The target was the head-to-tail stopper.

Target sequence: MSERMVRTATEVSALPDGTVIASTEDCSWPERYAGMRWRKRGDSVTPLKADPYTRETYTALIRFFIDPLPAKVIEVEEA

Starting antibody Fv, numbered sequentially along each chain: VH: QVQLVQSGAEVKKPGSSVKVSCKASGGTFSSLYISWVRQAPGQGLEWMGGIRPTYGTANYAQKFQGRVTITADESTSTAYMELSSLRSEDTAVYYCARHFSKPPGDVALDVWGQGTMVTVSS VL: QSVLTQPPSVSGAPGQRVTISCTGGNSNIGGGLHVHWYQQLPGAAPKLLIYGNDKRPSGVPDRFSGSQSGTSASLAITGLQADDEADYYCQSLDLSLSSIFFGGGTQLTVL

The two are predicted to dock like this:
């Protein structure tokens, strides 16, 4: 499978708006974030569903979005 | 548990540089994200930039871009902030602080160093 | 000056309730970014008091509380004590500036 990976905040920032990424088992905090999906919008990402840990949705600035990376580019849109 | 201990006070001349250290203990240095915040006498807090040592990438506030260099040494569990071309307006207490990140991409500063006074006398 | 605006000072008598406001805009508080609060006692480093709008770190008494609505946030202190006399700062990220910002600070005096 030739799915694209993003490993840095700069690579996430370069993705087109609306792109969905999924944190991988190789991310910096896999117990917390592996399998979580995020939608990119401008300089931020948001979880596709309420965060299972905090039970909240939120906006995360890509500049500080480090622990959920590396992530896989999914391309699938989820509301 | 995590403690941040900073280097001692410094007196500097205009045009020189200062390098402040921030030694972390009681945690895993590679998992930290360290910010630098300054406070001029009688004034508020101002974010300068930060670094996550494991990835080696520093971020800088636009105001300080080009004058500040933030680095980390994993072998000594120490972060550094170097400010160049000092002016009297740079007289301040300089703090290091750990990011507390719950949700990701959010920044609260939950552990602070004791502060380092830097005086730039003209 | 500051992206986040705080009153420069507030005061209260022992036992009273005081509030400290933090007003931002749609690129920070109003854009879904959290507000955090810090207490700075005289001569000391700041201390995280409230995070995530309304959550307390371990060791912070429940007489400190935070709230957020629209583009503003508020820190409330009940049962005011002399030891609460300090400077209080709000802090948020800003989406348009992609950076960390503190409010100008509020000096609390206990009379």
């Amino acid at each position: 499978m030739s799915e694209r990976m993003v490993r840095t905040a700069t690579e996430v920032s370069a993705l087109p708006d609306g792109t969905v990424i999924a944190s991988t088992e190789d991310c910096s905090w896999p117990e917390r974030y592996a399998g979580m999906r995020w939608r990119k919008r401008g300089d931020s990402v948001t979880p596709l569903k309420a965060d299972p840990y905090t039970r909240e949705t939120y906006t995360a600035l890509i500049r500080f979005f480090i622990d959920p990376l590396p992530a896989k580019v999914i391309e699938v849109e989820e509301a | 548990q995590v403690q941040l201990v900073q280097s001692g006070a410094e007196v500097k001349k205009p045009g020189s540089s200062v390098k402040v250290s921030c030694k972390a203990s009681g945690g895993t240095f590679s998992s930290l994200y360290i910010s630098w915040v300054r406070q001029a006498p009688g004034q508020g807090l101002e974010w300068m930039g930060g670094i996550r040592p494991t990835y080696g990438t520093a971020n800088y506030a636009q105001k300080f871009q080009g004058r500040v260099t933030i680095t980390a040494d994993e072998s000594t569990s120490t972060a550094y902030m170097e400010l160049s071309s000092l002016r009297s307006e740079d007289t301040a207490v300089y703090y290091c602080a750990r990011h507390f990140s719950k949700p990701p991409g959010d920044v609260a500063l939950d552990v602070w160093g004791q502060g380092t006074m830097v005086t730039v006398s003209s | 000056q500051s992206v986040l605006t705080q009153p420069p000072s507030v005061s209260g008598a022992p036992g009273q309730r005081v509030t400290i406001s933090c007003t931002g805009g749609n690129s920070n508080i109003g854009g879904g970014l959290h507000v955090h609060w810090y207490q700075q006692l005289p001569g000391a480093a700041p201390k995280l008091l409230i995070y995530g709008n309304d959550k307390r770190p371990s060791g912070v008494p429940d007489r400190f509380s935070g709230s957020q609505s629209g583009t503003s946030a508020s820190l409330a202190i009940t049962g005011l004590q002399a030891d609460d006399e300090a400077d209080y700062y709000c802090q948020s990220l800003d989406l348009s500036l992609s950076s960390i910002f503190f409010g100008g600070g509020t000096q609390l005096t206990v009379l």

All structures and effects described here were computed, not measured, with each outcome resting on how a predicted interface scored.

The first mutant combined Pro103Leu and Pro104Phe in heavy-chain CDR3. Pro103 lay against the target's Tyr58, and Pro104 nestled among its Tyr33, Trp38, Tyr58, Phe65 and Pro68. The pair was predicted to be harmful, and the complex could not be modelled reliably. Losing both prolines may have loosened the loop, or the larger side chains may have crowded the aromatic pocket.

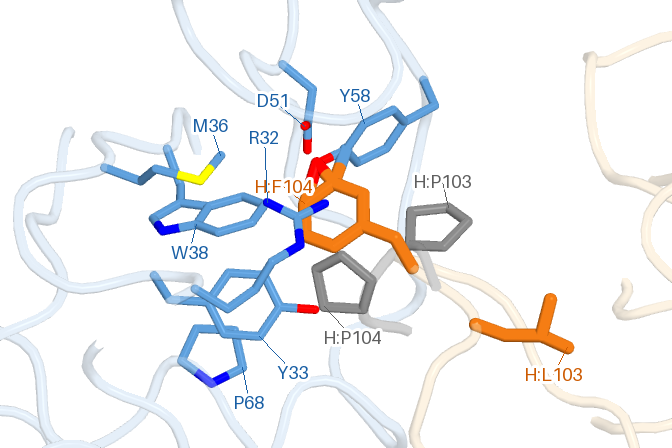
Heavy-chain Pro104Phe and Pro103Leu, with old side chains gray, new ones orange and target residues, including Tyr33, Trp38 and Tyr58, blue. Throughout, dashed lines are the polar contacts of just the one model drawn; the text follows the consensus of the predictions, so the two can differ.

Next came heavy-chain Tyr33Ile (CDR1), Arg52Glu (CDR2), Lys102Tyr and Pro104Ser (both CDR3). Tyr33 touched the target's Phe64 and Ile66, Arg52 touched Ile66 and formed a salt bridge with Asp67, Lys102 met Tyr53, and Pro104 occupied the pocket. This mutant scored below the starting design, with no dependable binding mode. A glutamate facing Asp67 and a polar serine among aromatic rings were both plausible causes.

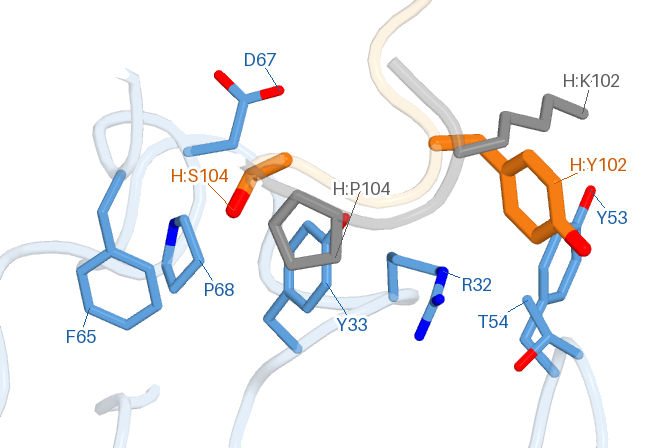
Heavy-chain Pro104Ser and Lys102Tyr near the target's Tyr33, Tyr53 and Phe65.

Leu33Phe, in light-chain CDR1, replaced a leucine resting on the target's Thr59. It was predicted to be harmless but was not kept. The ring reached Leu61 as well as Thr59, so there seemed to be room for it, though little to gain.

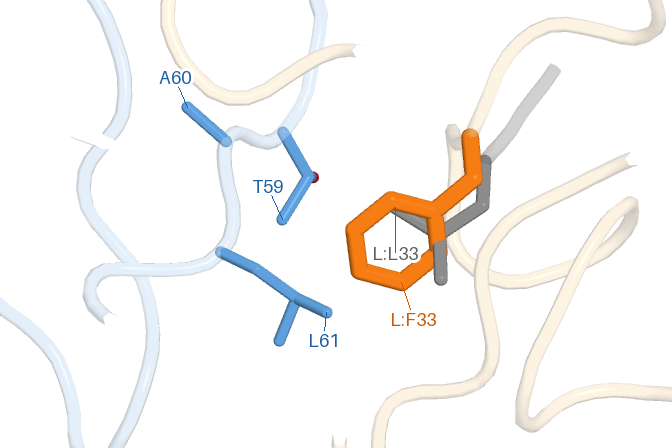
Light-chain Leu33Phe beside the target's Thr59, Ala60 and Leu61.

Heavy-chain Asn59Leu (CDR2), Pro104Ile and Val107Thr (both CDR3) were then combined with light-chain Leu93Met (CDR3). Besides Pro104 in its pocket, these involved Asn59 against the target's Arg63, Val107 against Phe64, and Leu93 against Leu61 and Phe64. The set scored below the starting design, and its placement was uncertain. All three mutants lacking Pro104 had now fared badly, suggesting that its compact, rigid ring mattered, although it was never changed alone.

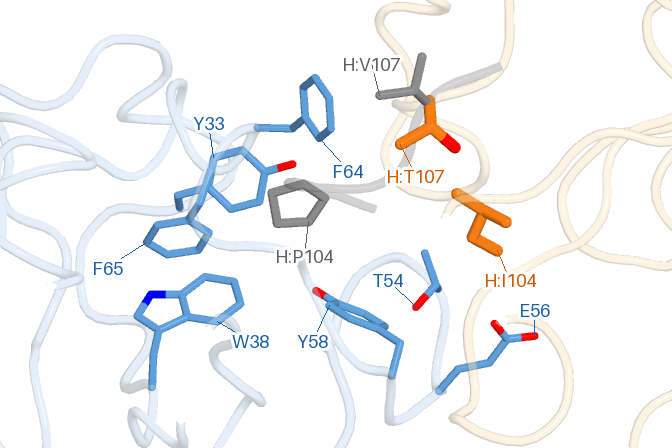
Heavy-chain Pro104Ile and Val107Thr, laid onto the earlier design's pose, near the target's Trp38, Tyr58 and Phe64.

Another mutant joined heavy-chain Arg52Asp, Tyr55Leu (CDR2) and His99Asn (CDR3) to light-chain His34Asp (CDR1). Arg52 paired with the target's Asp67, Tyr55 hydrogen-bonded to Ser28 and touched Ile66, His99 leaned on Phe64, and His34 grazed Glu56. The prediction was that these were harmful, and no convincing complex emerged. Both new aspartates replaced residues near target carboxylates, so repulsion may have contributed.

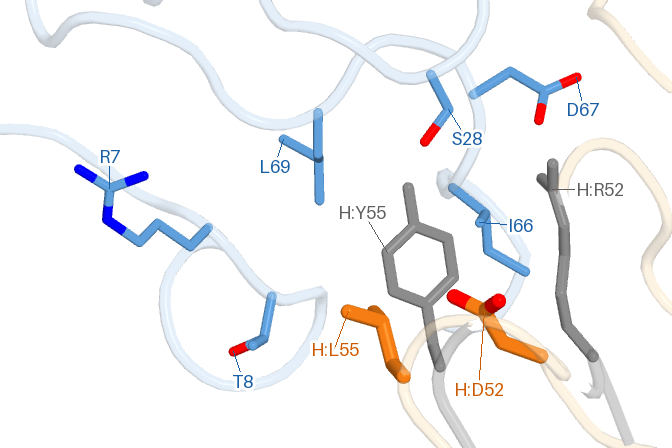
Heavy-chain Arg52Asp and Tyr55Leu near the target's Ser28, Ile66 and Asp67.

In light-chain CDR3, Leu95Ile altered a residue lying against the target's Leu61. It scored level with the starting design and was set aside. The isoleucine met Thr59 instead, apparently trading one modest contact for another.

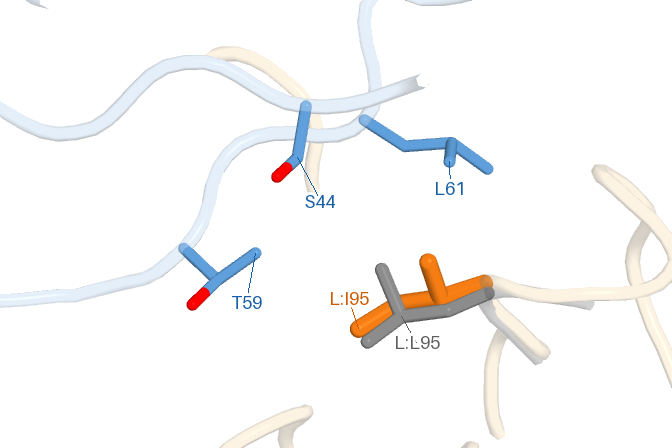
Light-chain Leu95Ile with the target's Ser44, Thr59 and Leu61.

Light-chain Leu33Phe returned alongside its CDR1 neighbour Gly32Asn. The glycine only brushed the target's Thr59, on which the leucine rested. This pair was predicted to be helpful and became the running best. Asn32 hydrogen-bonded to the backbone of Thr57, lay against Tyr58 and made a backbone-to-backbone hydrogen bond with Thr59. Phe33 again reached Leu61, and light-chain Leu95 picked up the target's Asp43. Since Phe33 alone had been neutral, the asparagine probably made the difference by fastening onto exposed backbone, perhaps with help from the ring.

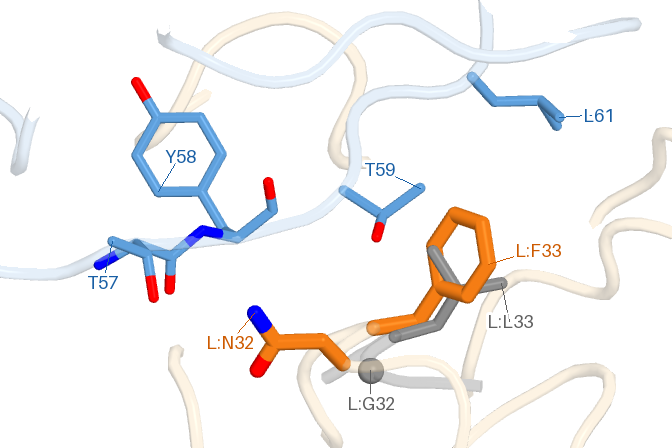
Light-chain Gly32Asn and Leu33Phe along the target's Thr57, Tyr58, Thr59 and Leu61.

On that background, heavy-chain Tyr55His was combined with Asp94Ser, Leu95His and Ile100Thr in light-chain CDR3. Tyr55 hydrogen-bonded to the target's Ser28, Asp94 skimmed Leu61, Leu95 touched Asp43, and Ile100 sat on Phe64. Together they were predicted to be harmless and were not retained. His55 lay against Ile66, Ser94 still skimmed Leu61, His95 hydrogen-bonded to Asp43, and heavy-chain Gly105 gained a backbone hydrogen bond with Phe64. However, Thr100 scarcely reached Phe64, and light-chain Asn32 lost its bond to the Thr57 backbone, so gains and losses may have cancelled.

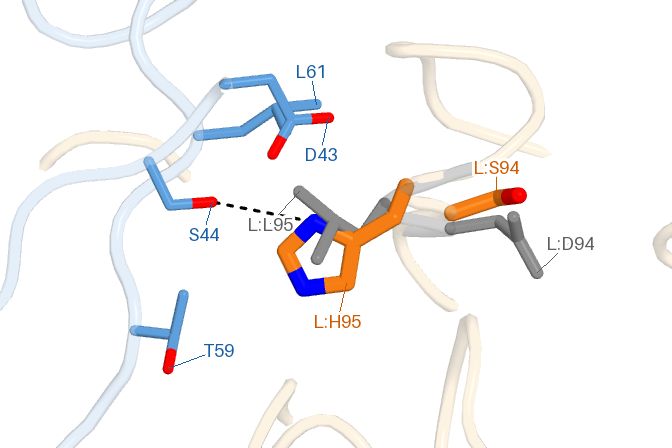
Light-chain Leu95His and Asp94Ser near the target's Asp43, Ser44 and Leu61.

Lys55Gln, in light-chain CDR2, changed a lysine that formed a salt bridge with the target's Glu56. The mutant scored about the same as the running best, and the lysine stayed. Glutamine made no lasting contact, which suggested that the bridge was worth little, as is common where water competes for charges.

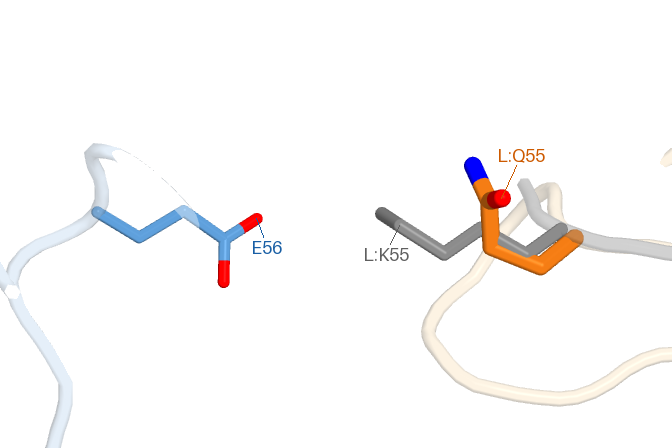
Light-chain Lys55Gln and the target's Glu56.

Heavy-chain Ser101Ala and light-chain Ser99Tyr changed a serine in each CDR3. The former had only glancing contact with the target's Tyr33, the latter with Leu61 and Arg63. The pair scored below the running best and could not be placed with confidence. Such faint contacts did not explain the loss, though the tyrosine may have been too bulky.

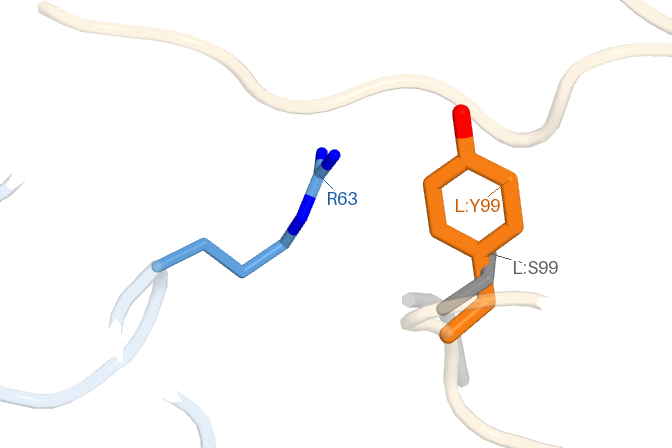
Light-chain Ser99Tyr beside the target's Arg63.

Heavy-chain Asn59Met and Gly105Asn (CDR3) came with light-chain Phe33Pro and Leu95Met. Asn59 lightly touched the target's Arg63, Gly105 made a backbone hydrogen bond with Leu61, Phe33 covered Thr59 and Leu61, and Leu95 met Asp43. This combination was predicted to be very harmful, leaving no trustworthy model of the complex. Removing a glycine and introducing a proline both restrict backbone shape, and either could have distorted a contacting loop.

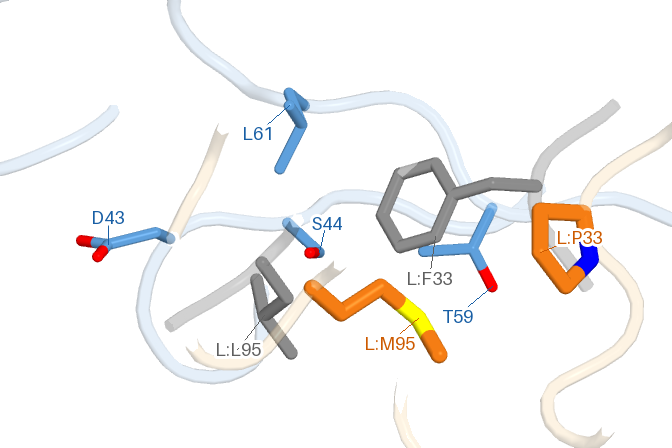
Light-chain Leu95Met and Phe33Pro near the target's Asp43, Thr59 and Leu61.

Heavy-chain Arg52Tyr, on its own, replaced the arginine that lay on the target's Ile66 and paired with Asp67. It was predicted to be harmless, and the running best stood. Tyrosine kept the Ile66 contact without the salt bridge. A positive charge therefore seemed dispensable here, although both mutants with an acid at this position had fared badly.

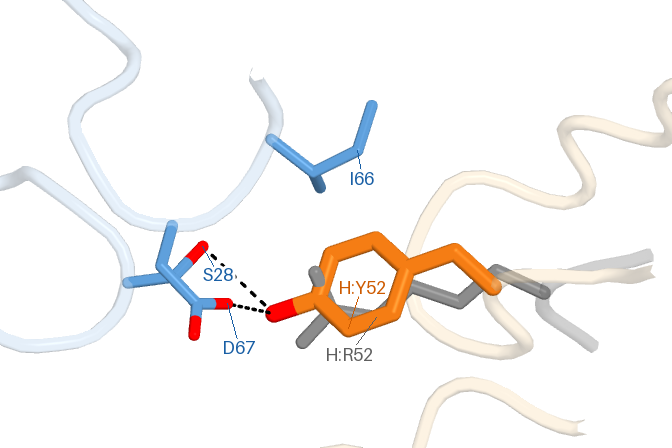
Heavy-chain Arg52Tyr with the target's Ser28, Ile66 and Asp67.

Ser98Asn changed a light-chain CDR3 residue that made a backbone hydrogen bond to the target's Arg63. It scored above the running best and took its place. Asn98 kept that bond and extended to Asp43, while light-chain Asn32 gained a further hydrogen bond to Thr57. The longer polar side chain may have helped seat both light-chain loops.

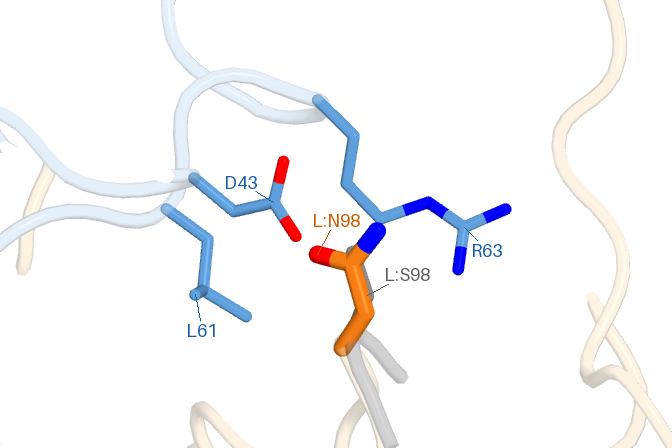
Light-chain Ser98Asn among the target's Asp43, Leu61 and Arg63.

Light-chain Leu93Val shortened the side chain lying against the target's Leu61 and Phe64. The prediction marked it as harmful. Valine still touched both, but light-chain Asn32 lost its new bond to Thr57 and Asn98 lost Asp43. The smaller, beta-branched residue probably shifted how the light chain sat on the target.

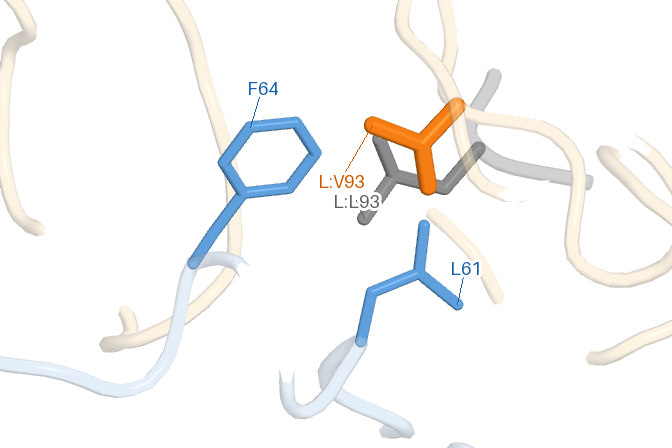
Light-chain Leu93Val against the target's Leu61 and Phe64.

Heavy-chain Tyr55Lys, Lys102Glu and Asp106Ser (CDR3) were tried with light-chain His34Leu. By now Tyr55 only grazed the target's Ser28, Lys102 rested on Trp29, Asp106 had no persistent partner, and His34 lay against Tyr58. The set was predicted to be helpful, and all four were carried forward. Glu102 kept Trp29 and formed a salt bridge with the target's Arg32, Leu34 stayed on Tyr58, and neither Lys55 nor Ser106 held a contact. Offering Arg32 an opposite charge was an attractive explanation, but no mutant isolated it.

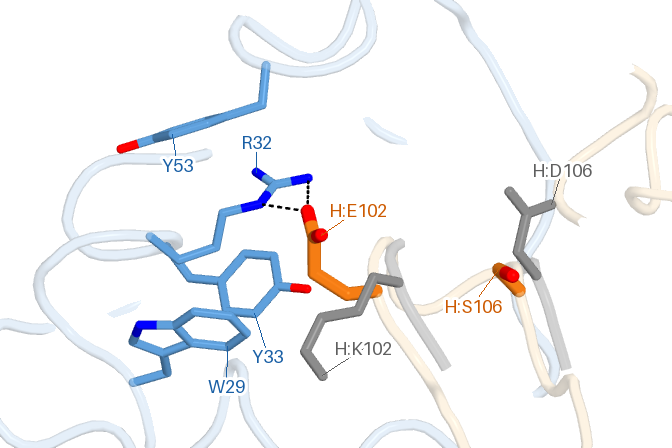
Heavy-chain Lys102Glu and Asp106Ser near the target's Trp29, Arg32 and Tyr33.

Heavy-chain Arg52Phe, Asn59Leu and Pro103Val were then paired with light-chain Leu95His. Arg52 engaged the target's Ile66 and Asp67, Asn59 met Arg63, Pro103 lay on Thr54 and Tyr58, and Leu95 touched Asp43. This mutant scored far below the running best. Phe52 kept only Ile66, Leu59 moved to Phe64, and Val103 and His95 made only faint contacts. Heavy-chain Lys55, Ser101 and Glu102 gained hydrogen bonds, but the Glu102 salt bridge, the packing of heavy-chain His99 on Phe64 and a bond from light-chain Asn32 to Thr57 disappeared. Related changes at heavy-chain 52 and light-chain 95 had been tolerated, so suspicion fell on Leu59 or on a loop rearranged without Pro103.

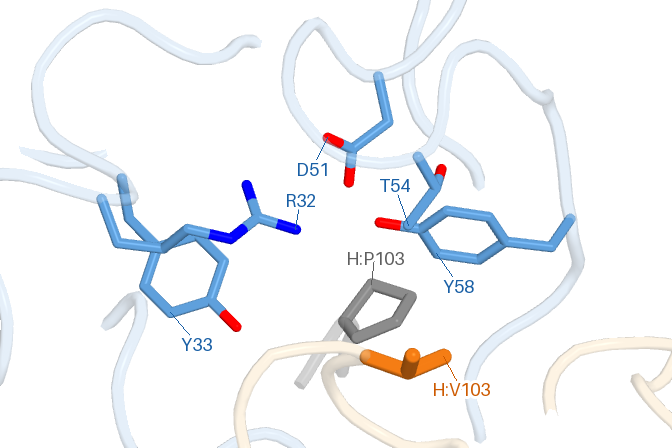
Heavy-chain Pro103Val near the target's Tyr33, Thr54 and Tyr58.

Light-chain Phe33Trp enlarged the ring that spanned the target's Thr59, Ala60 and Leu61. It was predicted to be very harmful. Tryptophan kept all three partners and added Ser44, so the contacts alone did not account for the drop. The indole may simply have been too large for a site that accepted leucine and phenylalanine.

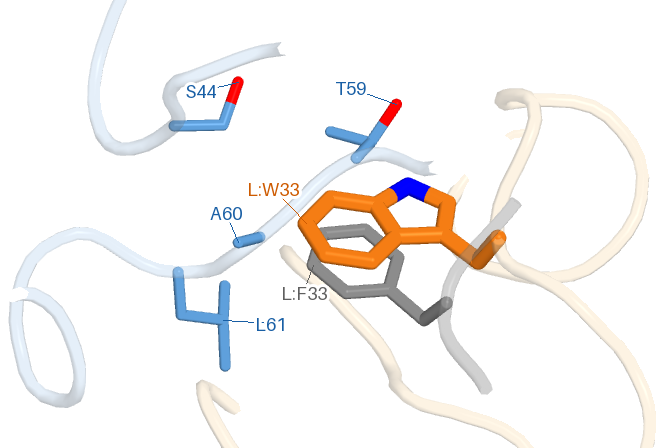
Light-chain Phe33Trp with the target's Ser44, Thr59, Ala60 and Leu61.

The best design overall carried heavy-chain Tyr55Lys, Lys102Glu and Asp106Ser with light-chain Gly32Asn, Leu33Phe, His34Leu and Ser98Asn. It scored far above the starting design, and its interface was predicted with moderate confidence.

Final sequence: VH: QVQLVQSGAEVKKPGSSVKVSCKASGGTFSSLYISWVRQAPGQGLEWMGGIRPTKGTANYAQKFQGRVTITADESTSTAYMELSSLRSEDTAVYYCARHFSEPPGSVALDVWGQGTMVTVSS VL: QSVLTQPPSVSGAPGQRVTISCTGGNSNIGGNFLVHWYQQLPGAAPKLLIYGNDKRPSGVPDRFSGSQSGTSASLAITGLQADDEADYYCQSLDLSLNSIFFGGGTQLTVL

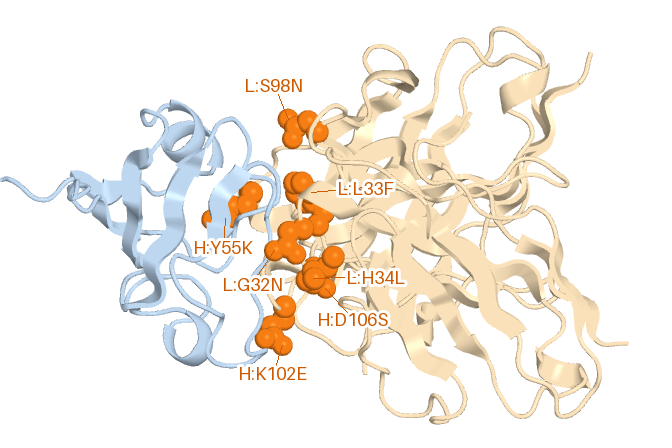
The whole final complex, with the target pale blue, the binder pale orange and side chains that differ from the start as orange spheres.

The predictions favored a binder that held the target's loop from Thr57 to Pro68 with snug hydrophobic packing and backbone hydrogen bonds. Heavy-chain Pro104 filled the aromatic pocket, with Pro103 beside it on Tyr58. Heavy-chain Tyr33, Trp47, His99 and Val107 surrounded the target's Phe64 together with light-chain Ile100 and Leu93, where leucine was preferred to valine. In the light chain, the predictions also favored asparagine at 32 to bond with the target's Thr57 and Thr59, a hydrophobic residue no larger than phenylalanine at 33, and asparagine at 98 near Arg63. Glutamate at heavy-chain 102 appeared to suit the target's Arg32, while the salt bridges to Glu56 and Asp67 were each dispensable.

The clearest things to avoid, by these predictions, were tryptophan at light-chain 33 and valine at light-chain 93. Evidence from combined mutations also argued, less firmly, against replacing heavy-chain Pro103, Pro104 or Gly105, putting hydrophobic residues at heavy-chain 59, and placing acids opposite the target's Asp67.